Scientist: The target is Thioredoxin-1 from Inbricusvirus inbricus: MTREEFDNAVAVGPKLMVRFTASWCGPCKVYGPVFDEVLDKHPEVNTLVIDADSNKELCASLGVRGLPTTMRFENGALYSTKVGSLTAGQLETILAG

The starting antibody Fv, numbered sequentially along each chain, is: VH: EVQLQQSGAELVRPGALVKLSCKASGFTFTSYYVHWVKQRPEQGLEWIGWILHGAGAYIYDPRFRGKASITADTSSNTAYLQLSSLTSEDAAVYYCATFNLFDPTSKDYWGQGTTLTVSA VL: DIQMTQSPSSLFASLGGKVTITCKASQDINNRLAWFQHKPGKGPRLLIHYASILQPGIPSRFSGSGSGRDYSFSISNLEPEDIATYYCLQNYLPMTFGGGTKLEIK

Folding the sequences together gives this model.
Amino acid sequence: MTREEFDNAVAVGPKLMVRFTASWCGPCKVYGPVFDEVLDKHPEVNTLVIDADSNKELCASLGVRGLPTTMRFENGALYSTKVGSLTAGQLETILAG
Amino acid sequence: EVQLQQSGAELVRPGALVKLSCKASGFTFTSYYVHWVKQRPEQGLEWIGWILHGAGAYIYDPRFRGKASITADTSSNTAYLQLSSLTSEDAAVYYCATFNLFDPTSKDYWGQGTTLTVSA
Amino acid sequence: DIQMTQSPSSLFASLGGKVTITCKASQDINNRLAWFQHKPGKGPRLLIHYASILQPGIPSRFSGSGSGRDYSFSISNLEPEDIATYYCLQNYLPMTFGGGTKLEIK
Repeated sequence: MTREEFDNAVAVGPKLMVRFTASWCGPCKVYGPVFDEVLDKHPEVNTLVIDADSNKELCASLGVRGLPTTMRFENGALYSTKVGSLTAGQLETILAG
Repeated sequence: EVQLQQSGAELVRPGALVKLSCKASGFTFTSYYVHWVKQRPEQGLEWIGWILHGAGAYIYDPRFRGKASITADTSSNTAYLQLSSLTSEDAAVYYCATFNLFDPTSKDYWGQGTTLTVSA
Repeated sequence: DIQMTQSPSSLFASLGGKVTITCKASQDINNRLAWFQHKPGKGPRLLIHYASILQPGIPSRFSGSGSGRDYSFSISNLEPEDIATYYCLQNYLPMTFGGGTKLEIK
């Protein structure tokens, strides 16, 4: 995914939650189901999942250095970046802010 | 010749799981967005999601999260749509397609569609 | 989600005539709109992308225009092969189709 394609994917619309992951990332395997369960309760919020190893240039340009990483976008603006596995409560806090 | 060949029609029971396939020939699909589209006669076309397998990226319409799973296999040049917990509302024709609306030179390709029937 | 309101839902037209189909978005989509043709028994076909750019190999009798929330698609010099259902598609996420317009030719 190019940076231009990413910028277009986040450019418009409601809250968007982006999750950066990798197949070798143990914490990512535990976090993924939690993320999905929380976001299923928020059908108005879009989700985008990106494999960091396949998108090294994109991750570098976005400042993604650790996994998992969760970002919230709204109307093209980055509102929040959190590194590490998040609890359901932490995800709800990000969605609310 | 460039082609997307979809798997044959499926007749399944409610609550079952089905996996539909979309094989690309004449090109390597892994650098293309592969979309899945649902068609019901009274509902028109609904976008399910896409995968960009070479980049490890994917997204779903929220209405299909938990219902649909989009995957791909580079060795067979095949994309897949798995549908779980089937109901009568899942009975439809499902299309796979490659198109990139960010690249004006990119040609679209569509599979022939796979009819899914759900009956007791 | 961005809703796409496509009008009309069906059309009857004469060979050699002209038809116009509209799509209205629930918010500005900045020309991120495509038009597809869908014939029974086949997959859809992309005709126009970015509101007005004709795909290679598509006849010039197909055209698109519009901006912001309001988009139009026209077919002039209608031919029998144009019998199809036409859809707009907006390219933000999640992508959404218009409800479709079934074109019949008398």

Colleague: All structures and binding effects here are computed, not measured.

Scientist: What does tyrosine do in place of light-chain Arg32, a CDR-L1 residue that hydrogen-bonds to the target's Asn8?

Colleague: Predicted affinity decreases sharply, and no reliable binding arrangement emerges. A rigid ring may be unable to reach that helix as flexible arginine does.

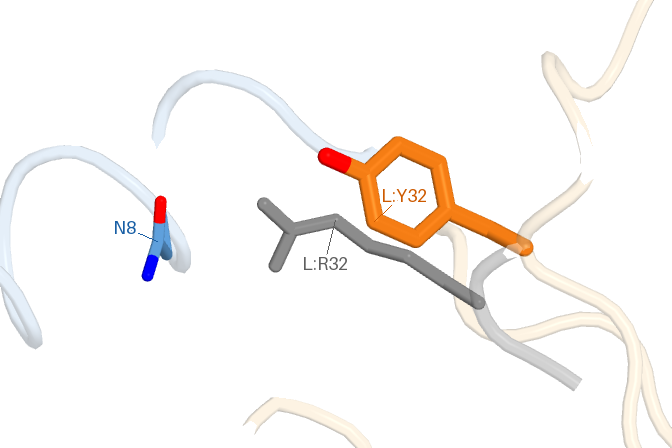
Tyrosine replacing light-chain Arg32 near target Asn8, with the old side chain gray, the new one orange and the target blue. Each close-up shows one of several predicted models, with close polar atoms joined by dashes; the text follows the consensus of the predictions, so the two can differ.

Scientist: Heavy-chain Tyr33, in CDR-H1, lies against the target's Glu5 and hydrogen-bonds to it. What about lysine there?

Colleague: It comes out far behind in the prediction, with no dependable complex. Lysine could pair with glutamate, but the ring may matter more, perhaps by supporting neighboring loops.

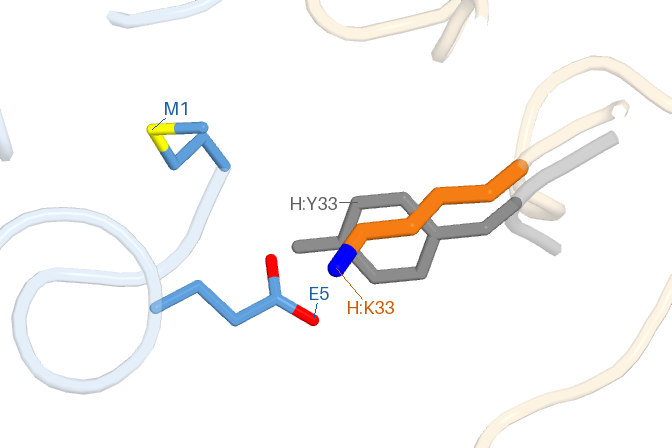
Lysine replacing heavy-chain Tyr33, with target Met1 and Glu5.

Scientist: And methionine in place of light-chain Tyr92, which rests on the target's Ala11 and Val12 from CDR-L3?

Colleague: Computed binding goes up, making this the running best. Met92 keeps Val12, which heavy-chain Phe102 and light-chain Arg32 now also touch. Heavy-chain Ala57 reaches Met1, while heavy-chain Trp50 loses Met1 and Tyr33 loses its hold on Glu5. A flexible nonpolar chain probably lets the loops settle around Val12.

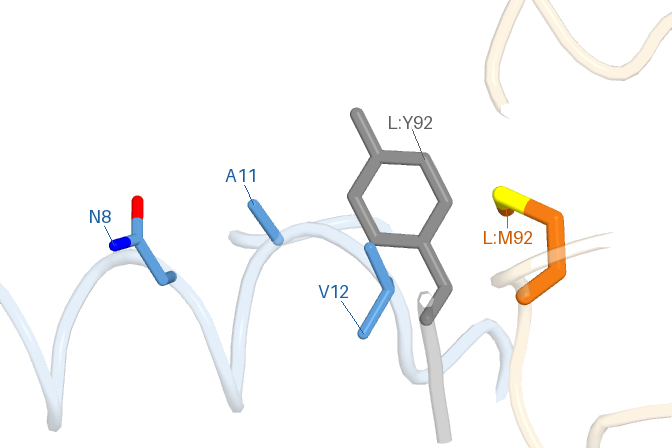
Methionine replacing light-chain Tyr92, with target Asn8, Ala11 and Val12.

Scientist: In CDR-H2, take methionine in place of heavy-chain Leu52 and serine in place of Gly54. The leucine contacts the target's Met1, and the glycine grazes its Ser54.

Colleague: That mutant is far inferior by the score and has no trustworthy placement. The old contacts don't explain why, and neither mutation can be singled out.

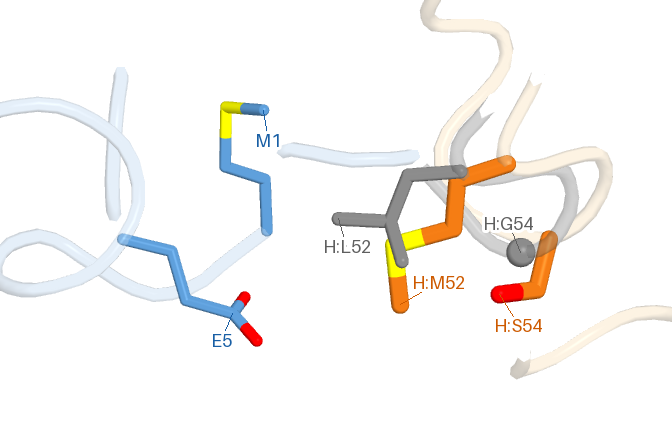
Methionine and serine at heavy-chain 52 and 54, with target Met1 and Glu5.

Scientist: Suppose tyrosine returns in place of light-chain Met92, on Val12, with tryptophan in place of Leu93. That leucine nestles against the target's Val12, Gly13 and Asn46, and its backbone hydrogen-bonds to Val12 and Asn46.

Colleague: Computed binding goes down steeply, leaving no convincing complex. The starting design accommodates Tyr92, so I suspect tryptophan crowds the site, though it isn't tested alone.

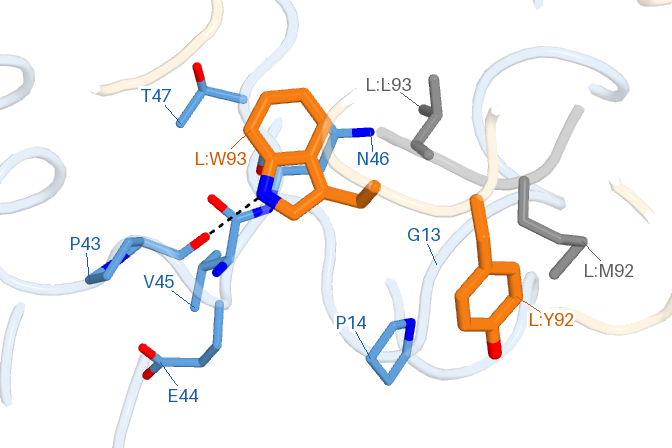
Tyrosine and tryptophan at light-chain 92 and 93, with target Gly13, Pro14 and Pro43 through Thr47.

Scientist: Heavy-chain Phe29, in CDR-H1, has no consistent target contact. How does isoleucine fare there?

Colleague: Predicted affinity decreases. Isoleucine also stays off the target, but heavy-chain Ala57 loses Met1. Phenylalanine may brace the loops from within.

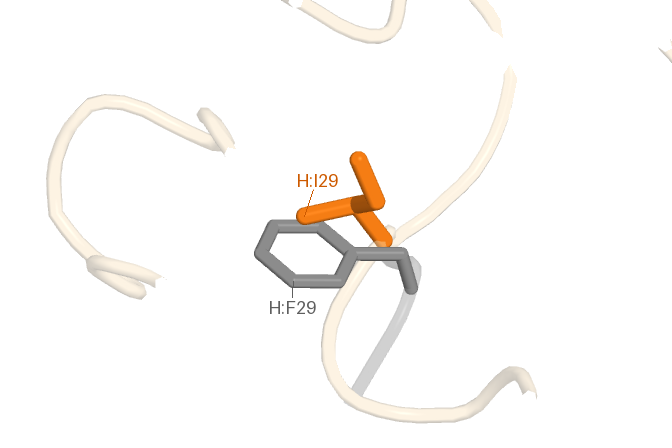
Isoleucine replacing heavy-chain Phe29, with no target residue close enough to draw.

Scientist: What about phenylalanine in place of heavy-chain Leu52, against Met1, plus aspartate in place of heavy-chain Asn100, a CDR-H3 residue without lasting target contact?

Colleague: The pair comes out well behind in the prediction, and its position on the target is uncertain. Either a bulky ring beside Met1 or a new charge in the loop could be responsible.

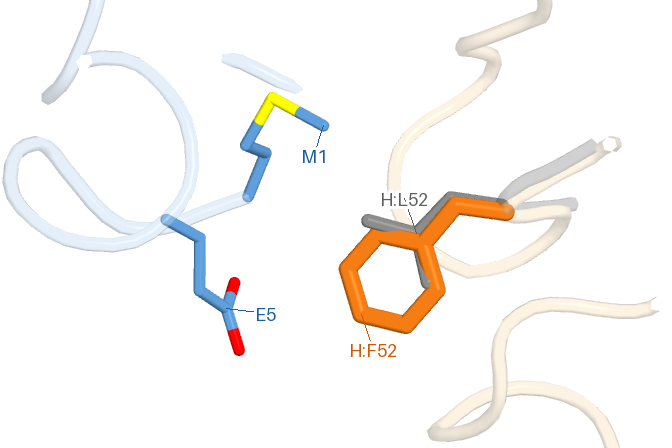
Phenylalanine replacing heavy-chain Leu52, with target Met1 and Glu5.

Scientist: Heavy-chain Tyr58 lies on the target's Val49 and pairs with its backbone, while heavy-chain Phe102 covers Asn8 and Val12. What if phenylalanine replaces Tyr58 and valine replaces Phe102?

Colleague: Computed binding drops heavily, with no credible docking. Phenylalanine could keep the backbone pairing, so the missing hydroxyl or valine's shorter reach may be the cause.

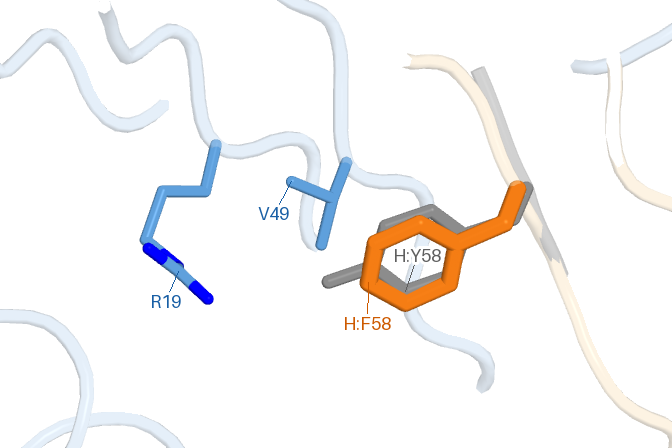
Phenylalanine replacing heavy-chain Tyr58, with target Arg19 and Val49.

Scientist: Consider tyrosine in place of heavy-chain Ala55 and methionine in place of Ile59. The alanine touches the target's Met1 and bonds through its backbone to Asn55, and the isoleucine sits on Leu48.

Colleague: This mutant is inferior by the score. Tyr55 keeps the bond and leans on Asn55 instead of Met1, while Met59 spans Thr47 and Leu48. Heavy-chain Tyr33 regains Glu5 and Trp50 meets Leu48, but Ala57 loses Met1. Heavy-chain Phe102 also leaves Val12, and light-chain Leu93 loses its backbone bond there. The hold on Val12 seems worth more than the gains.

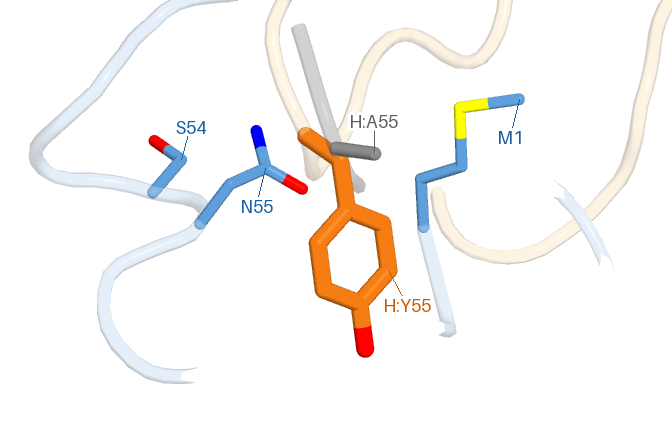
Tyrosine replacing heavy-chain Ala55, with target Met1, Ser54 and Asn55.

Scientist: How about serine in place of heavy-chain Gly54, which skims the target's Ser54, with leucine in place of light-chain Met95, which has no regular target contact?

Colleague: Predicted affinity increases, and both mutations join the running best. Neither new residue adds a contact. Light-chain Met92 gains Pro14, while heavy-chain Leu52 and Ala57 slip away from Met1. The benefit is probably indirect, through loop positioning, and can't be assigned to either mutation.

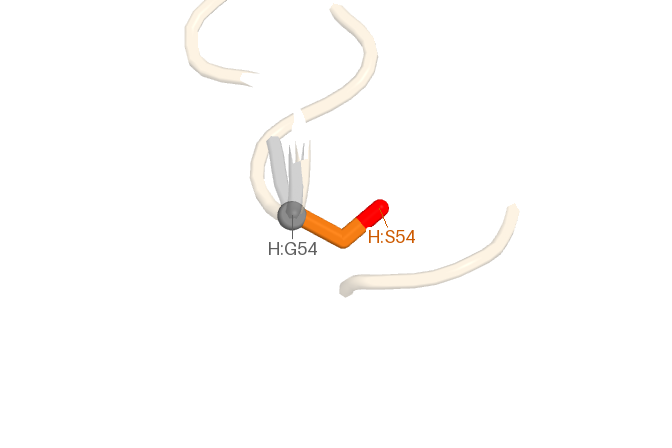
Serine replacing heavy-chain Gly54, with no target residue close enough to draw.

Scientist: Heavy-chain Leu52 now only brushes Met1, and heavy-chain Ser31 makes no stable target contact. What happens with methionine in place of Leu52 and lysine in place of Ser31?

Colleague: The mutant comes out ahead in the prediction and becomes the running best. Met52 settles against Met1, plausibly through its longer reach, while Lys31 stays off the target, so the credit is uncertain. Met52 and Ser54 fare badly together in the earlier mutant, which suggests their effect depends on light-chain Leu95 or heavy-chain Lys31.

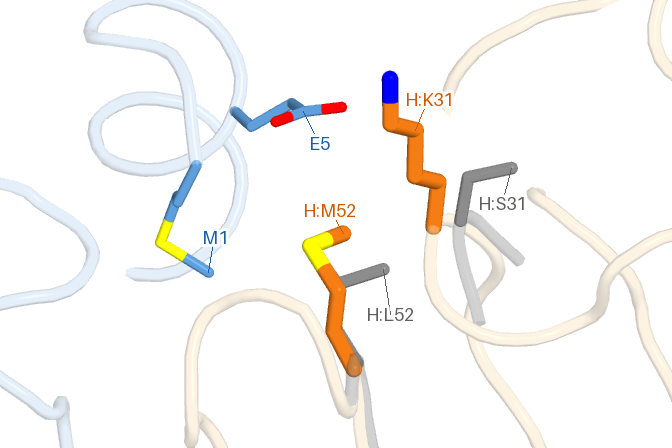
Lysine and methionine at heavy-chain 31 and 52, with target Met1 and Glu5.

Scientist: Take methionine in place of heavy-chain Ala55 and phenylalanine in place of Tyr58. Ala55 touches Met1 and makes backbone bonds to the target's Asp51 and Asn55, and Tyr58 still pairs with Val49.

Colleague: Predicted affinity decreases greatly, and the complex is poorly defined. Both mutants enlarging Ala55 lose, as do both removing Tyr58's hydroxyl, so either feature may matter.

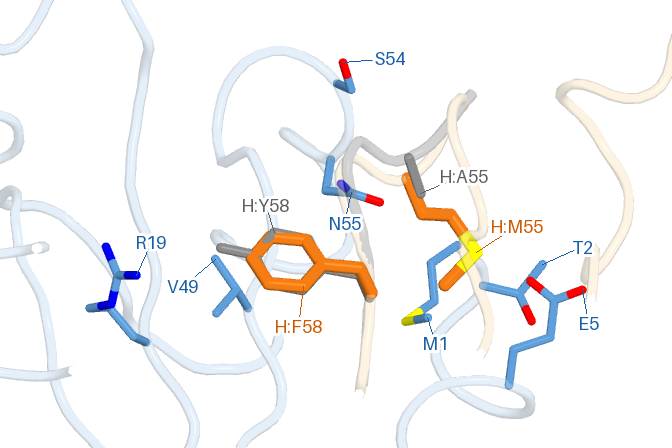
Methionine and phenylalanine at heavy-chain 55 and 58, overlaid on the earlier design's pose, with target Met1, Glu5, Arg19, Val49 and Asn55.

Scientist: And histidine in place of light-chain Pro94, which lightly touches the target's Asn46?

Colleague: By the score it is far inferior, with no secure fit. Proline's rigidity probably holds neighboring Leu93 in position for its backbone bonds.

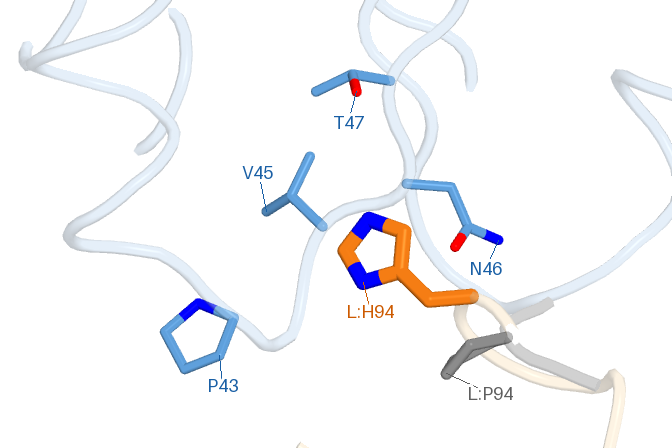
Histidine replacing light-chain Pro94, with target Pro43, Val45, Asn46 and Thr47.

Scientist: Heavy-chain Gly56 pairs with the backbone of the target's Asp51. What about glutamate there, plus leucine in place of heavy-chain Phe102, on Asn8 and Val12?

Colleague: Computed binding goes down a long way, without a reliable arrangement. Glutamate could repel Asp51 or strain the turn, and leucine offers the helix less surface.

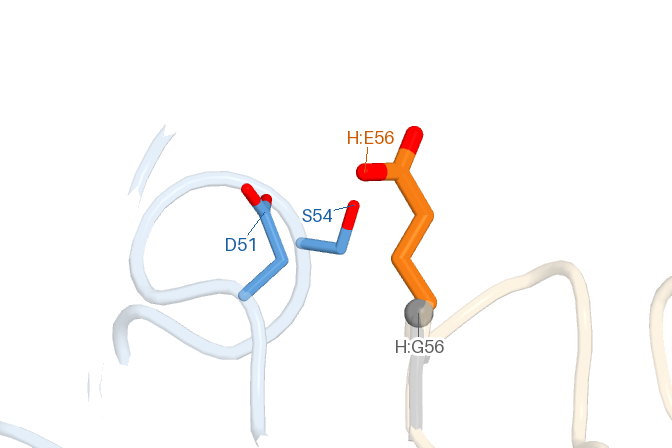
Glutamate replacing heavy-chain Gly56, with target Asp51 and Ser54.

Scientist: Suppose aspartate replaces heavy-chain Tyr33, now only just touching Glu5, and tyrosine replaces light-chain Leu93, against Val12, Gly13 and Asn46.

Colleague: That falls far behind in the prediction, with the placement unresolved. Aspartate may repel Glu5, and tyrosine may overfill leucine's niche.

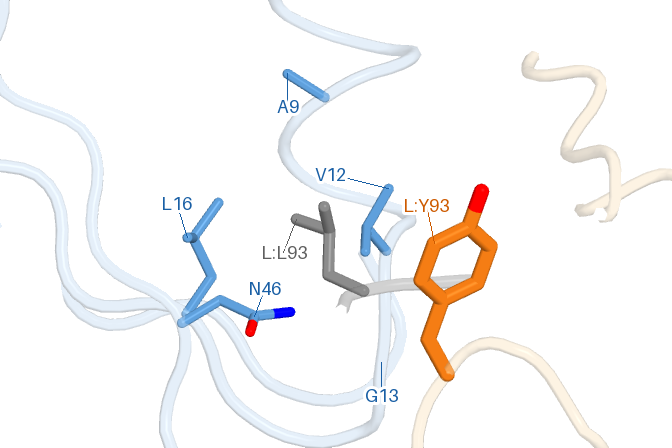
Tyrosine replacing light-chain Leu93, with target Ala9, Val12, Gly13, Leu16 and Asn46.

Scientist: What about the same tyrosine in place of light-chain Leu93, with serine in place of heavy-chain Tyr33 beside Glu5?

Colleague: Predicted affinity again decreases sharply, and no dependable complex forms. Serine is neutral, so repulsion alone can't explain both results. Losing the ring at 33 or adding one at 93 fits better.

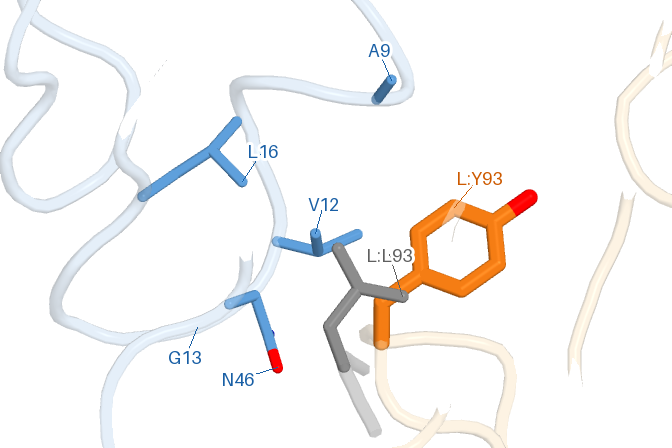
Tyrosine replacing light-chain Leu93 in the Ser33 mutant, with target Ala9, Val12, Gly13, Leu16 and Asn46.

Scientist: Which design is best overall?

Colleague: The one with heavy-chain Lys31, Met52 and Ser54 and light-chain Met92 and Leu95. It is far superior to the start by the score, with a confidently predicted interface: VH: EVQLQQSGAELVRPGALVKLSCKASGFTFTKYYVHWVKQRPEQGLEWIGWIMHSAGAYIYDPRFRGKASITADTSSNTAYLQLSSLTSEDAAVYYCATFNLFDPTSKDYWGQGTTLTVSA VL: DIQMTQSPSSLFASLGGKVTITCKASQDINNRLAWFQHKPGKGPRLLIHYASILQPGIPSRFSGSGSGRDYSFSISNLEPEDIATYYCLQNMLPLTFGGGTKLEIK

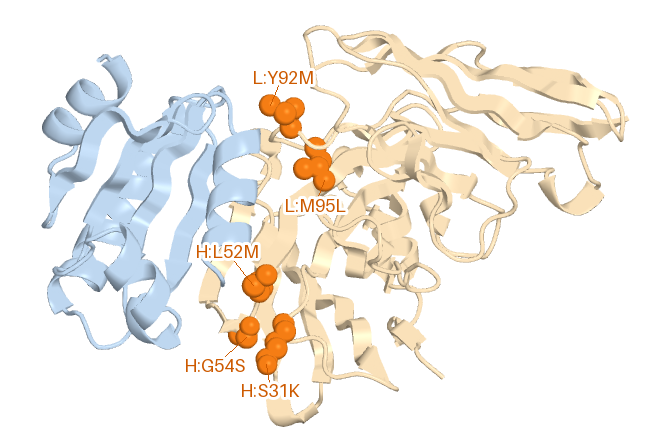
The final complex, target pale blue and binder pale orange, with changed side chains as orange spheres.

Scientist: So what does this target want from a binder?

Colleague: The predictions favor backbone pairing between heavy-chain Ala55, Gly56 and Tyr58 and the target strand carrying Val49 and Asp51, with small residues at 55 through 57. Nearby, nonpolar heavy-chain Met52 and Ile59 cover Met1 and Leu48. Heavy-chain framework Arg65, never varied, forms a salt bridge with Asp40 and hydrogen-bonds to Leu39, Val45 and Thr47.

They also favor enclosing the target's Val12 with heavy-chain Phe102 and light-chain Arg32, Met92 and Leu93, with flexible nonpolar chains at 92 and 93.

They disfavor replacing heavy-chain Phe29 or Tyr33, or light-chain Arg32 or Pro94. On weaker evidence from paired mutations, they also disfavor rings at light-chain 93 and, in the heavy chain, bulk at 55, an acid at 56, losing Tyr58's hydroxyl or shrinking Phe102.